Scientist: The target is a DUF4168 domain-containing protein from Lutimaribacter: MTFTPKLTATLTAIALGLATPVVAQQTQVPNIAADDVTDAQVDAFVKAAIAVEEVRGIYDPQIEAAQDDASRKELMDQANTEAMQAVVDVQGVTPAEYLAIGRAARGDETLNSRIMVEYRSMTGR

The starting binder is a nanobody: QVQLQESGGGLVQPGGSLRLSCAASGFTFSDYDMRWYRQAPGEEREFVAFIQSLFGLTNYADSVKGRFTISRDNGKNTLYLQMNSLKPEDTAVYFCVAQALFEPPSWGQGTQVTVSS

Here is the predicted structure of the unmutated complex.
């Protein structure tokens, strides 16, 4: 078994697209109506958010402690790659859907509450 | 296009307080994680504080814990840094930084904070 840490998956996704597909630009974040977000999508979204938070827990202290711009940029690029892969690995949500649901939740109190309840349930927070 | 404008800097005596603001425009502010960085003369930029867009979790550099408080008002598209018990070593240009997931960060132009007797 190889120990490849999934870095190639992000590079492969970039190389495969003629356009940057699902996460290239903020203006490509699809809209989803908060009322259309299913319980299954909330579950998958929360699992993905937790996985992203775990990646941040590894990288954010290193980024915060970085002593020069080049090192900080390299760590930020690696963190972005790992965060993308963490979302891809969760069944039931794509990176585009993850961003869309997150946006909907920040704009809708009911959906935000559904997500926060599930998040606290899964994390003990 | 992300636009960030810091304000609220100035000259203050040791032990004093300042509140920095960062007005954001040109993007959906609530989608963005927000940070404060600072840069003292002749030094590299240093992390100060973080506030998460999705869950509102915060984190602080050890040097400012208990003295500084980061907050945001998504209704006003504004990020804040309340700085209490200021020390001469807090003297720096303070930068607002905005970052959405999977994007590089955008930086403001900074506001000067000077703590001197």
């Amino acid at each position: 078994m190889t120990f490849t840490p999934k870095l190639t998956a992000t590079l492969t996704a970039i190389a495969l697209g003629l356009a940057t597909p699902v996460v290239a630009q903020q203006t490509q974040v699809p809209n989803i109506a908060a009322d259309d977000v299913t319980d299954a999508q909330v579950d998958a979204f929360v699992k993905a958010a937790i996985a992203v938070e775990e990646v941040r827990g590894i990288y954010d202290p290193q980024i915060e402690a970085a002593q020069d711009d080049a090192s900080r940029k390299e760590l930020m690029d690696q963190a972005n790659t790992e965060a993308m892969q963490a979302v891809v690995d969760v069944q039931g949500v794509t990176p585009a859907e993850y961003l869309a649901i997150g946006r909907a939740a920040r704009g809708d109190e009911t959906l935000n509450s559904r997500i926060m309840v599930e998040y606290r349930s899964m994390t003990g927070r | 296009q992300v636009q960030l404008q810091e304000s609220g800097g100035g000259l203050v005596q040791p032990g004093g307080s300042l509140r920095l603001s960062c007005a954001a425009s040109g993007f959906t502010f609530s989608d963005y994680d927000m940070r404060w960085y600072r840069q003292a003369p002749g030094e590299e930029r240093e992390f100060v504080a973080f506030i998460q867009s999705l869950f509102g979790l915060t984190n602080y550099a050890d040097s400012v814990k208990g003295r500084f408080t980061i907050s945001r008002d998504n209704g006003k598209n504004t990020l804040y840094l309340q700085m209490n018990s200021l020390k001469p070593e807090d003297t720096a240009v303070y930068f607002c930084v905005a970052q959405a997931l999977f994007e590089p960060p955008s930086w403001g132009q900074g506001t000067q904070v000077t703590v001197s007797s």

Where do they meet?

Colleague: On a mostly helical surface. The binder's CDR1 loop pairs aspartates with target Arg56, Arg103 and Arg106, CDR2 covers target Phe45 and Tyr119, and CDR3 lies along target Met76, Met84 and Leu99. Numbering is sequential along each chain, with no antibody scheme. All structures and outcomes here are predictions, with no measured affinities behind them.

Scientist: What does A100S do in the first trial?

Colleague: Binder Ala100 has no steady partner, yet the predicted effect is strongly negative. The variant cannot be placed reliably, so contacts offer no explanation. The starting design remains the template, our running best.

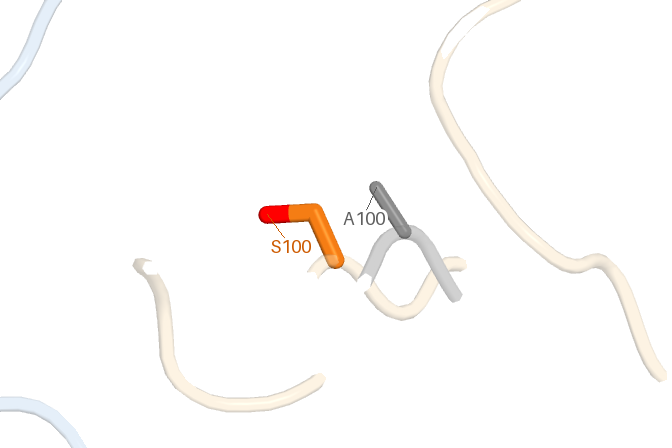
Replacement A100S, with the old side chain gray and the new orange; target residues, blue in other close-ups, are too distant to appear. Only one of the repeated predictions is pictured each time, with dashes for its possible hydrogen bonds; the text follows the consensus of the predictions, so the two can differ.

Scientist: And A100S/L101I/E103P?

Colleague: Binder Leu101 rests on target Tyr98 and Leu99, and binder Glu103 on target Gln26. The predicted effect is negative. No dependable pose emerges, and the replacements' contributions cannot be separated.

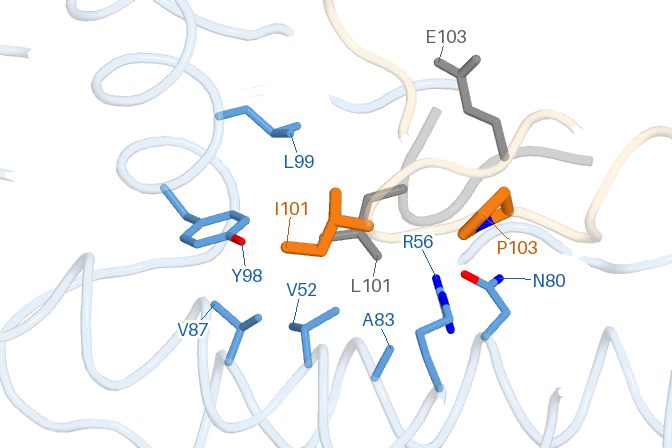
L101I/E103P with target Arg56, Asn80, Tyr98 and Leu99.

Scientist: What about D33E/L57F/L101V?

Colleague: Besides changing binder Leu101, this alters Asp33, salt-bridged to target Arg56, and binder Leu57, which grazes target Glu53 and Tyr119. The predicted effect is neutral, so the template stays. Glutamate keeps the bridge and phenylalanine settles against target Tyr119, but the shorter valine hardly reaches target Tyr98 and Leu99. Gains and losses may cancel.

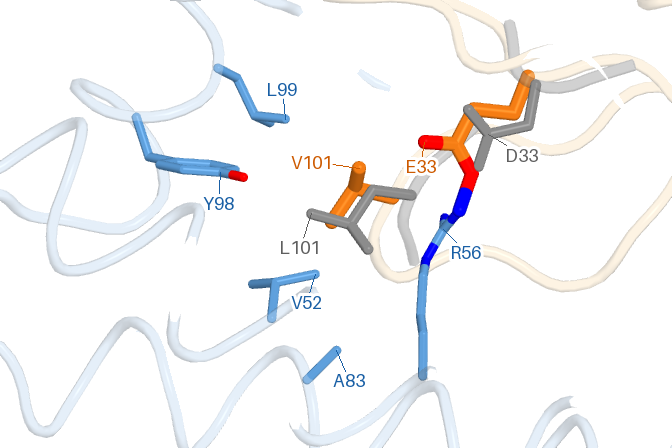
D33E/L101V with target Arg56, Tyr98 and Leu99.

Scientist: How does R35Y/S53D/L54F fare?

Colleague: Binder Arg35 and Ser53 skim target Asp60 and Arg106 respectively, while binder Leu54 sits against target Phe45. This trial has a strongly negative predicted effect. Without a trustworthy pose, crowding by the larger rings is only a guess.

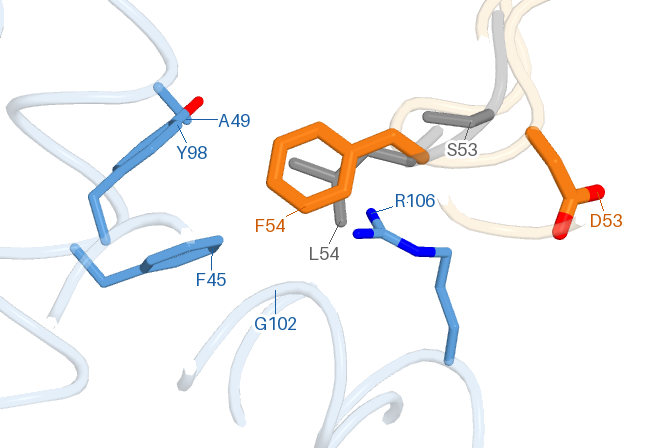
S53D/L54F laid onto the template's pose, with target Phe45, Ala49 and Arg106.

Scientist: And T28V/A100S/L101I?

Colleague: Binder Thr28 only brushes target Arg103; binder Ala100 lacks a partner, and Leu101 lies on target Tyr98 and Leu99. The predicted effect is positive, and this becomes the template. In a shifted pose, binder Val28 meets target Arg103, Ser100 grazes target Asn80, and Ile101 fits against target Ala83 and Tyr98. Binder Gln99 gains a hydrogen bond to target Asn80, and binder Trp107 reaches target Arg72. Since A100S alone is unfavorable, its effect seems to depend on the accompanying replacements.

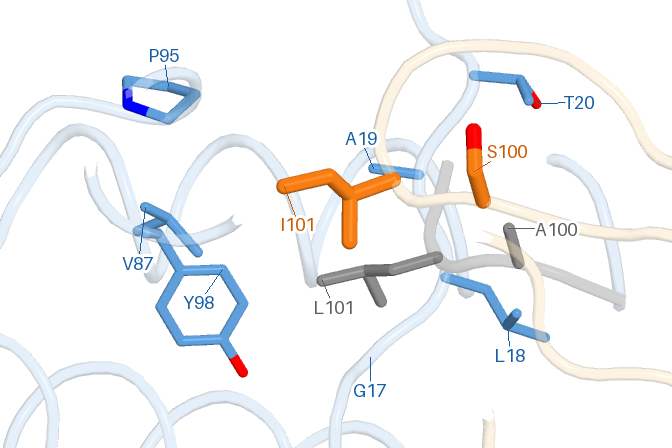
A100S/L101I with target Leu18, Val87, Pro95 and Tyr98.

Scientist: What happens with S53R/L57F/F102W?

Colleague: Binder Ser53 now has a backbone hydrogen bond to target Arg106, Leu57 has no lasting contact, and Phe102 lies against target Gln26, Met84, Pro95 and Leu99. The predicted effect is strongly negative. The binder's placement is uncertain; every replacement adds bulk, which may hinder the fit.

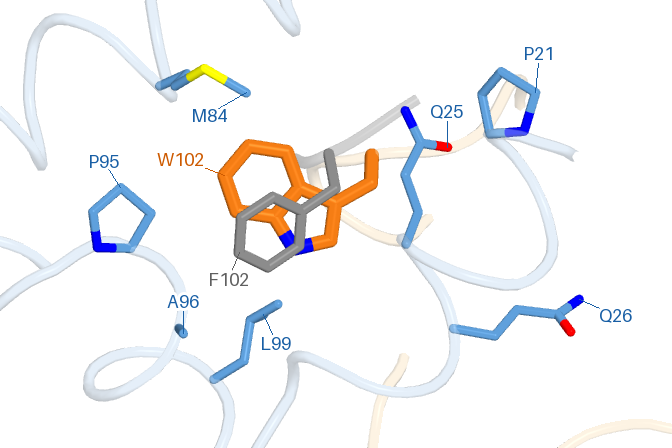
F102W with target Gln26, Met84, Pro95 and Leu99.

Scientist: And with D33V/I101N/P104H?

Colleague: In this template binder Asp33 has no steady partner, Ile101 contacts target Ala83 and Tyr98, and binder Pro104 skims target Asp77 and Asn80. A large negative effect is predicted, with no reliable pose. Polar asparagine plausibly suits the hydrophobic patch poorly, though nothing isolates it.

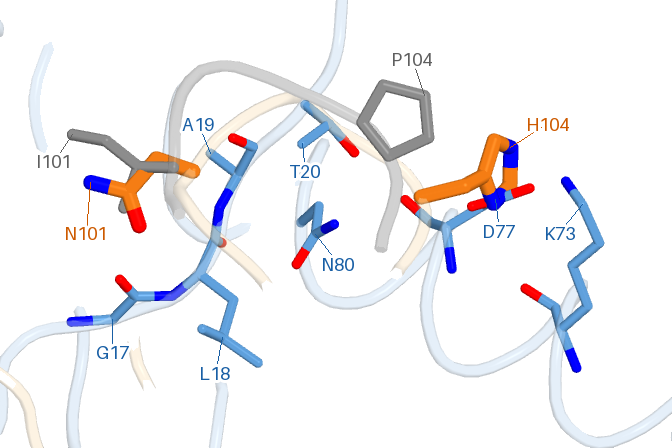
I101N/P104H laid onto the template's pose, with target Leu18, Lys73, Asp77 and Asn80.

Scientist: What about R35F/F55L/F102L?

Colleague: Binder Arg35 forms a salt bridge with target Asp60, close to the like-charged target Arg56. Binder Phe55 grazes target Ile115, and binder Phe102 covers the patch around target Met84. Here the predicted effect is strongly negative. No convincing arrangement appears; losing the salt bridge may contribute.

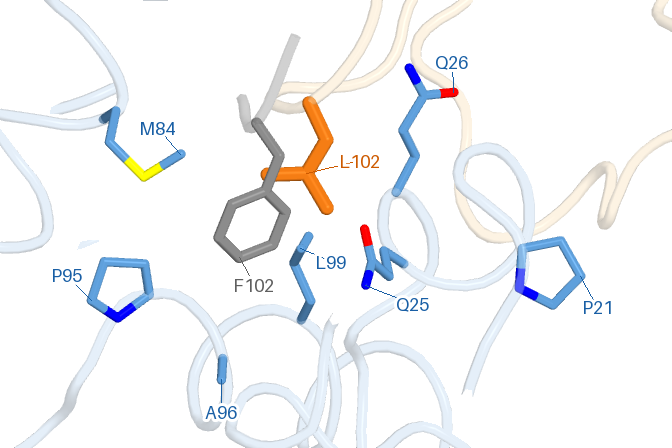
F102L with target Gln26, Met84, Pro95 and Leu99.

Scientist: How about S53V/L54T/F102A?

Colleague: The old residues engage target Arg106, Phe45 and the Met84 patch respectively. The predicted effect is negative. Valine and threonine keep those neighbors, but alanine scarcely reaches target Met84. The pose shifts, and binder Gln99 loses its hold on target Asn80 while binder Ile101 gains a backbone hydrogen bond there. That exchange may not repay the lost packing.

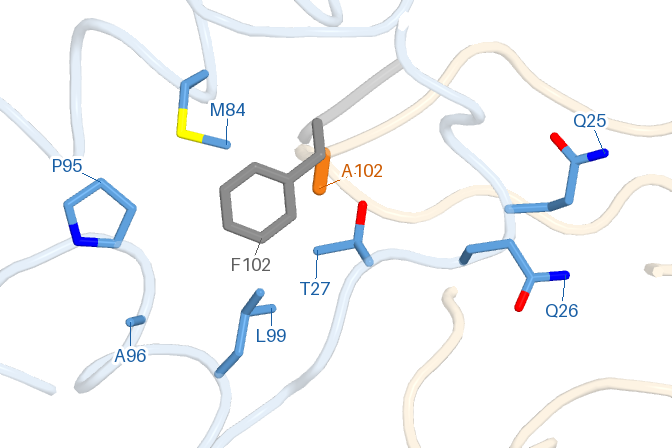
F102A with target Gln26, Thr27, Met84 and Leu99.

Scientist: And Q52G/E103P/P105S?

Colleague: Binder Gln52 has no stable contact, Glu103 makes a backbone hydrogen bond to target Asn80, and binder Pro105 rests on target Met76. A positive effect is predicted, making this the template. The pose shifts; binder Gly52 stays unengaged and Pro103 touches only lightly. Binder Ser105 keeps target Met76 and adds hydrogen bonds to target Lys73 and Asp77. Serine offers a hydroxyl and a backbone NH that proline lacks, which may help, though the credit belongs to the group.

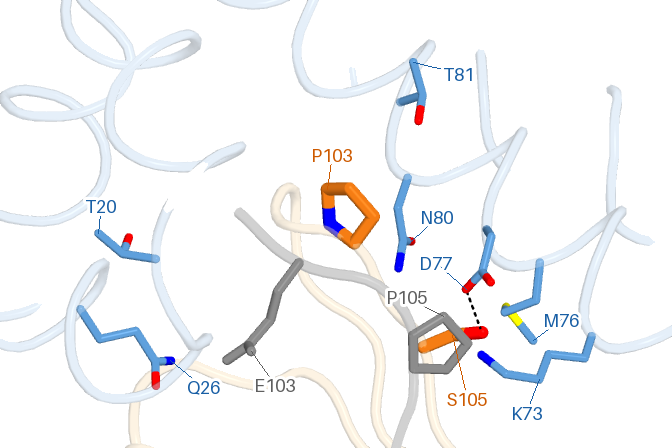
E103P/P105S with target Lys73, Met76, Asp77 and Asn80.

Scientist: What does D33M/L54Y/P104D do?

Colleague: Binder Asp33 again pairs with target Arg56, Leu54 contacts target Phe45 and Gly102, and binder Pro104 lightly meets target Asn80 and its surroundings. The predicted effect comes out negative. Tyrosine packs more widely and hydrogen-bonds to target Asn112, and the new aspartate makes a backbone hydrogen bond to target Asn80. However, methionine cannot keep the salt bridge, and binder Ser30 and Asp31 lose their bonds to target Arg106. Those losses may outweigh the gains.

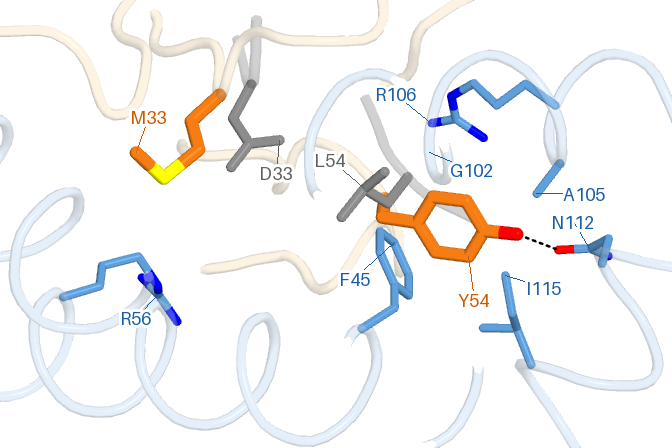
D33M/L54Y with target Phe45, Arg56, Arg106 and Asn112.

Scientist: And S30Q/D31Q/F102M?

Colleague: Binder Ser30 has a backbone hydrogen bond to target Arg106, and binder Asp31 bridges target Arg103 and Arg106. Binder Phe102 touches target Gln25, Met84 and Leu99. The predicted effect is strongly negative. The glutamines merely rest against the target, and methionine retains only target Leu99. Removing the negative charge beside those arginines is a likely cost.

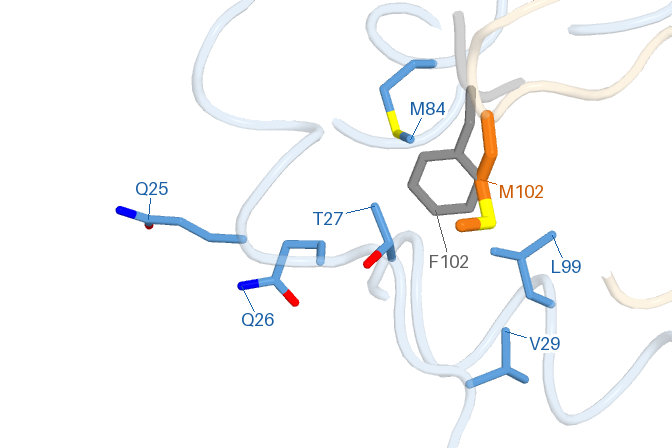
F102M with target Gln25, Met84 and Leu99.

Scientist: What about S100D alone?

Colleague: Binder Ser100 makes backbone hydrogen bonds to target Arg56 and Asn80. The predicted effect is large and negative, and the pose is unresolved. Despite the nearby arginine, this position may lack room for a larger, charged group.

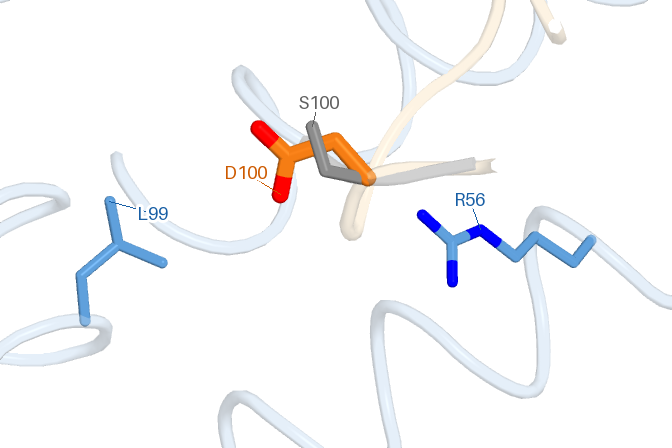
S100D laid onto the template's pose, with target Arg56 and Leu99.

Scientist: And S105R?

Colleague: Binder Ser105 hydrogen-bonds to target Lys73 and Asp77 and lies against target Met76. A strongly negative effect is predicted. There is no credible placement, but long arginine probably cannot reproduce serine's close-range bonding.

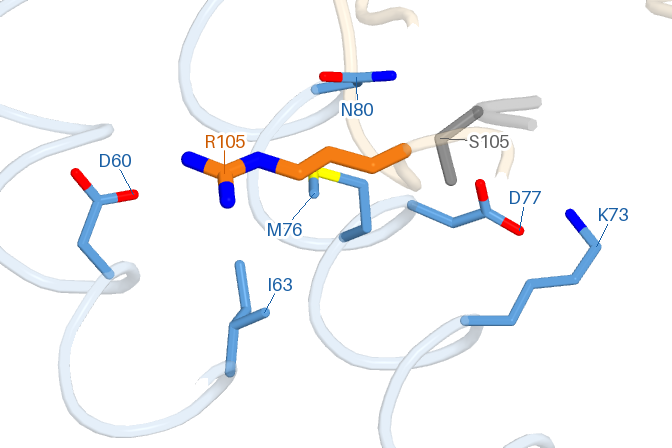
S105R laid onto the template's pose, with target Lys73, Met76 and Asp77.

Scientist: And F102G?

Colleague: Binder Phe102 sits against target Gln25, Met84 and Leu99. The predicted effect is strongly positive, so this becomes the template. Binder Gly102 forms a backbone-to-backbone hydrogen bond with target Asn80. Binder Tyr37 gains packing against target Arg72 and Met76, while binder Val28 trades target Gln26 for Arg103. Glycine allows backbone angles that other residues resist, which may let the loop settle against the helix. That would fit the unfavorable trials containing tryptophan, leucine, alanine or methionine here, although each includes other replacements.

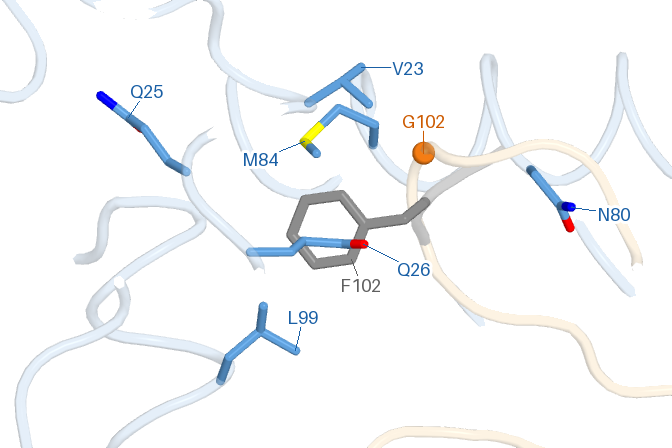
F102G with target Gln26, Asn80, Met84 and Leu99.

Scientist: Which design is best overall?

Colleague: The one carrying T28V/Q52G/A100S/L101I/F102G/E103P/P105S: QVQLQESGGGLVQPGGSLRLSCAASGFVFSDYDMRWYRQAPGEEREFVAFIGSLFGLTNYADSVKGRFTISRDNGKNTLYLQMNSLKPEDTAVYFCVAQSIGPPSSWGQGTQVTVSS

Against the start, the predicted effect is strongly positive, and the interface is modelled with confidence.

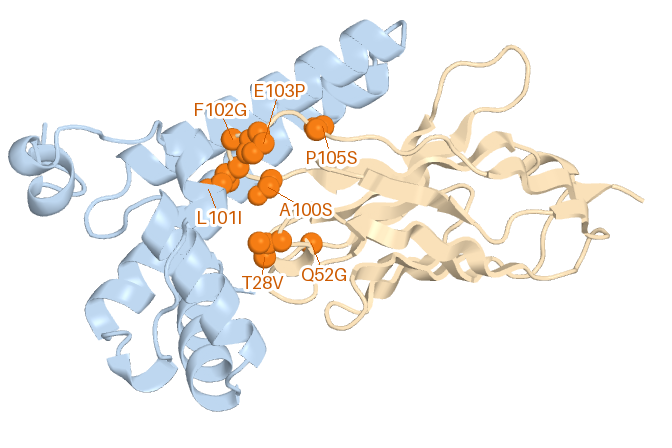
The final complex, target pale blue and binder pale orange, with side chains that differ from the start as orange spheres.

Scientist: So what does this target want from a binder?

Colleague: The predictions favor a CDR3 that hydrogen-bonds closely to target Asp77 and Asn80, using binder Gln99, Gly102, Pro103 and Ser105. Single replacements best support glycine at binder position 102 and small serine over arginine at 105. Binder Ile101 supplies a hydrophobic anchor among target Val52, Ala83, Met84, Val87, Tyr98 and Leu99.

They also favor complementary charges: binder Asp31 facing target Arg103 and Arg106, an acid at binder position 33 facing target Arg56, and binder Arg35 facing target Asp60. Hydrophobic binder Leu54 and Phe55 cover target Phe45, Met116 and Tyr119, while the framework aromatics Tyr37 and Trp107 cover target Arg72 and Met76. These preferences rest on modelled contacts and grouped replacements, so they are less certain.

The predictions argue against aspartate at binder position 100, arginine at 105 and bulk at 102 and, more tentatively, against a polar residue at 101 or neutralizing the CDR1 charges.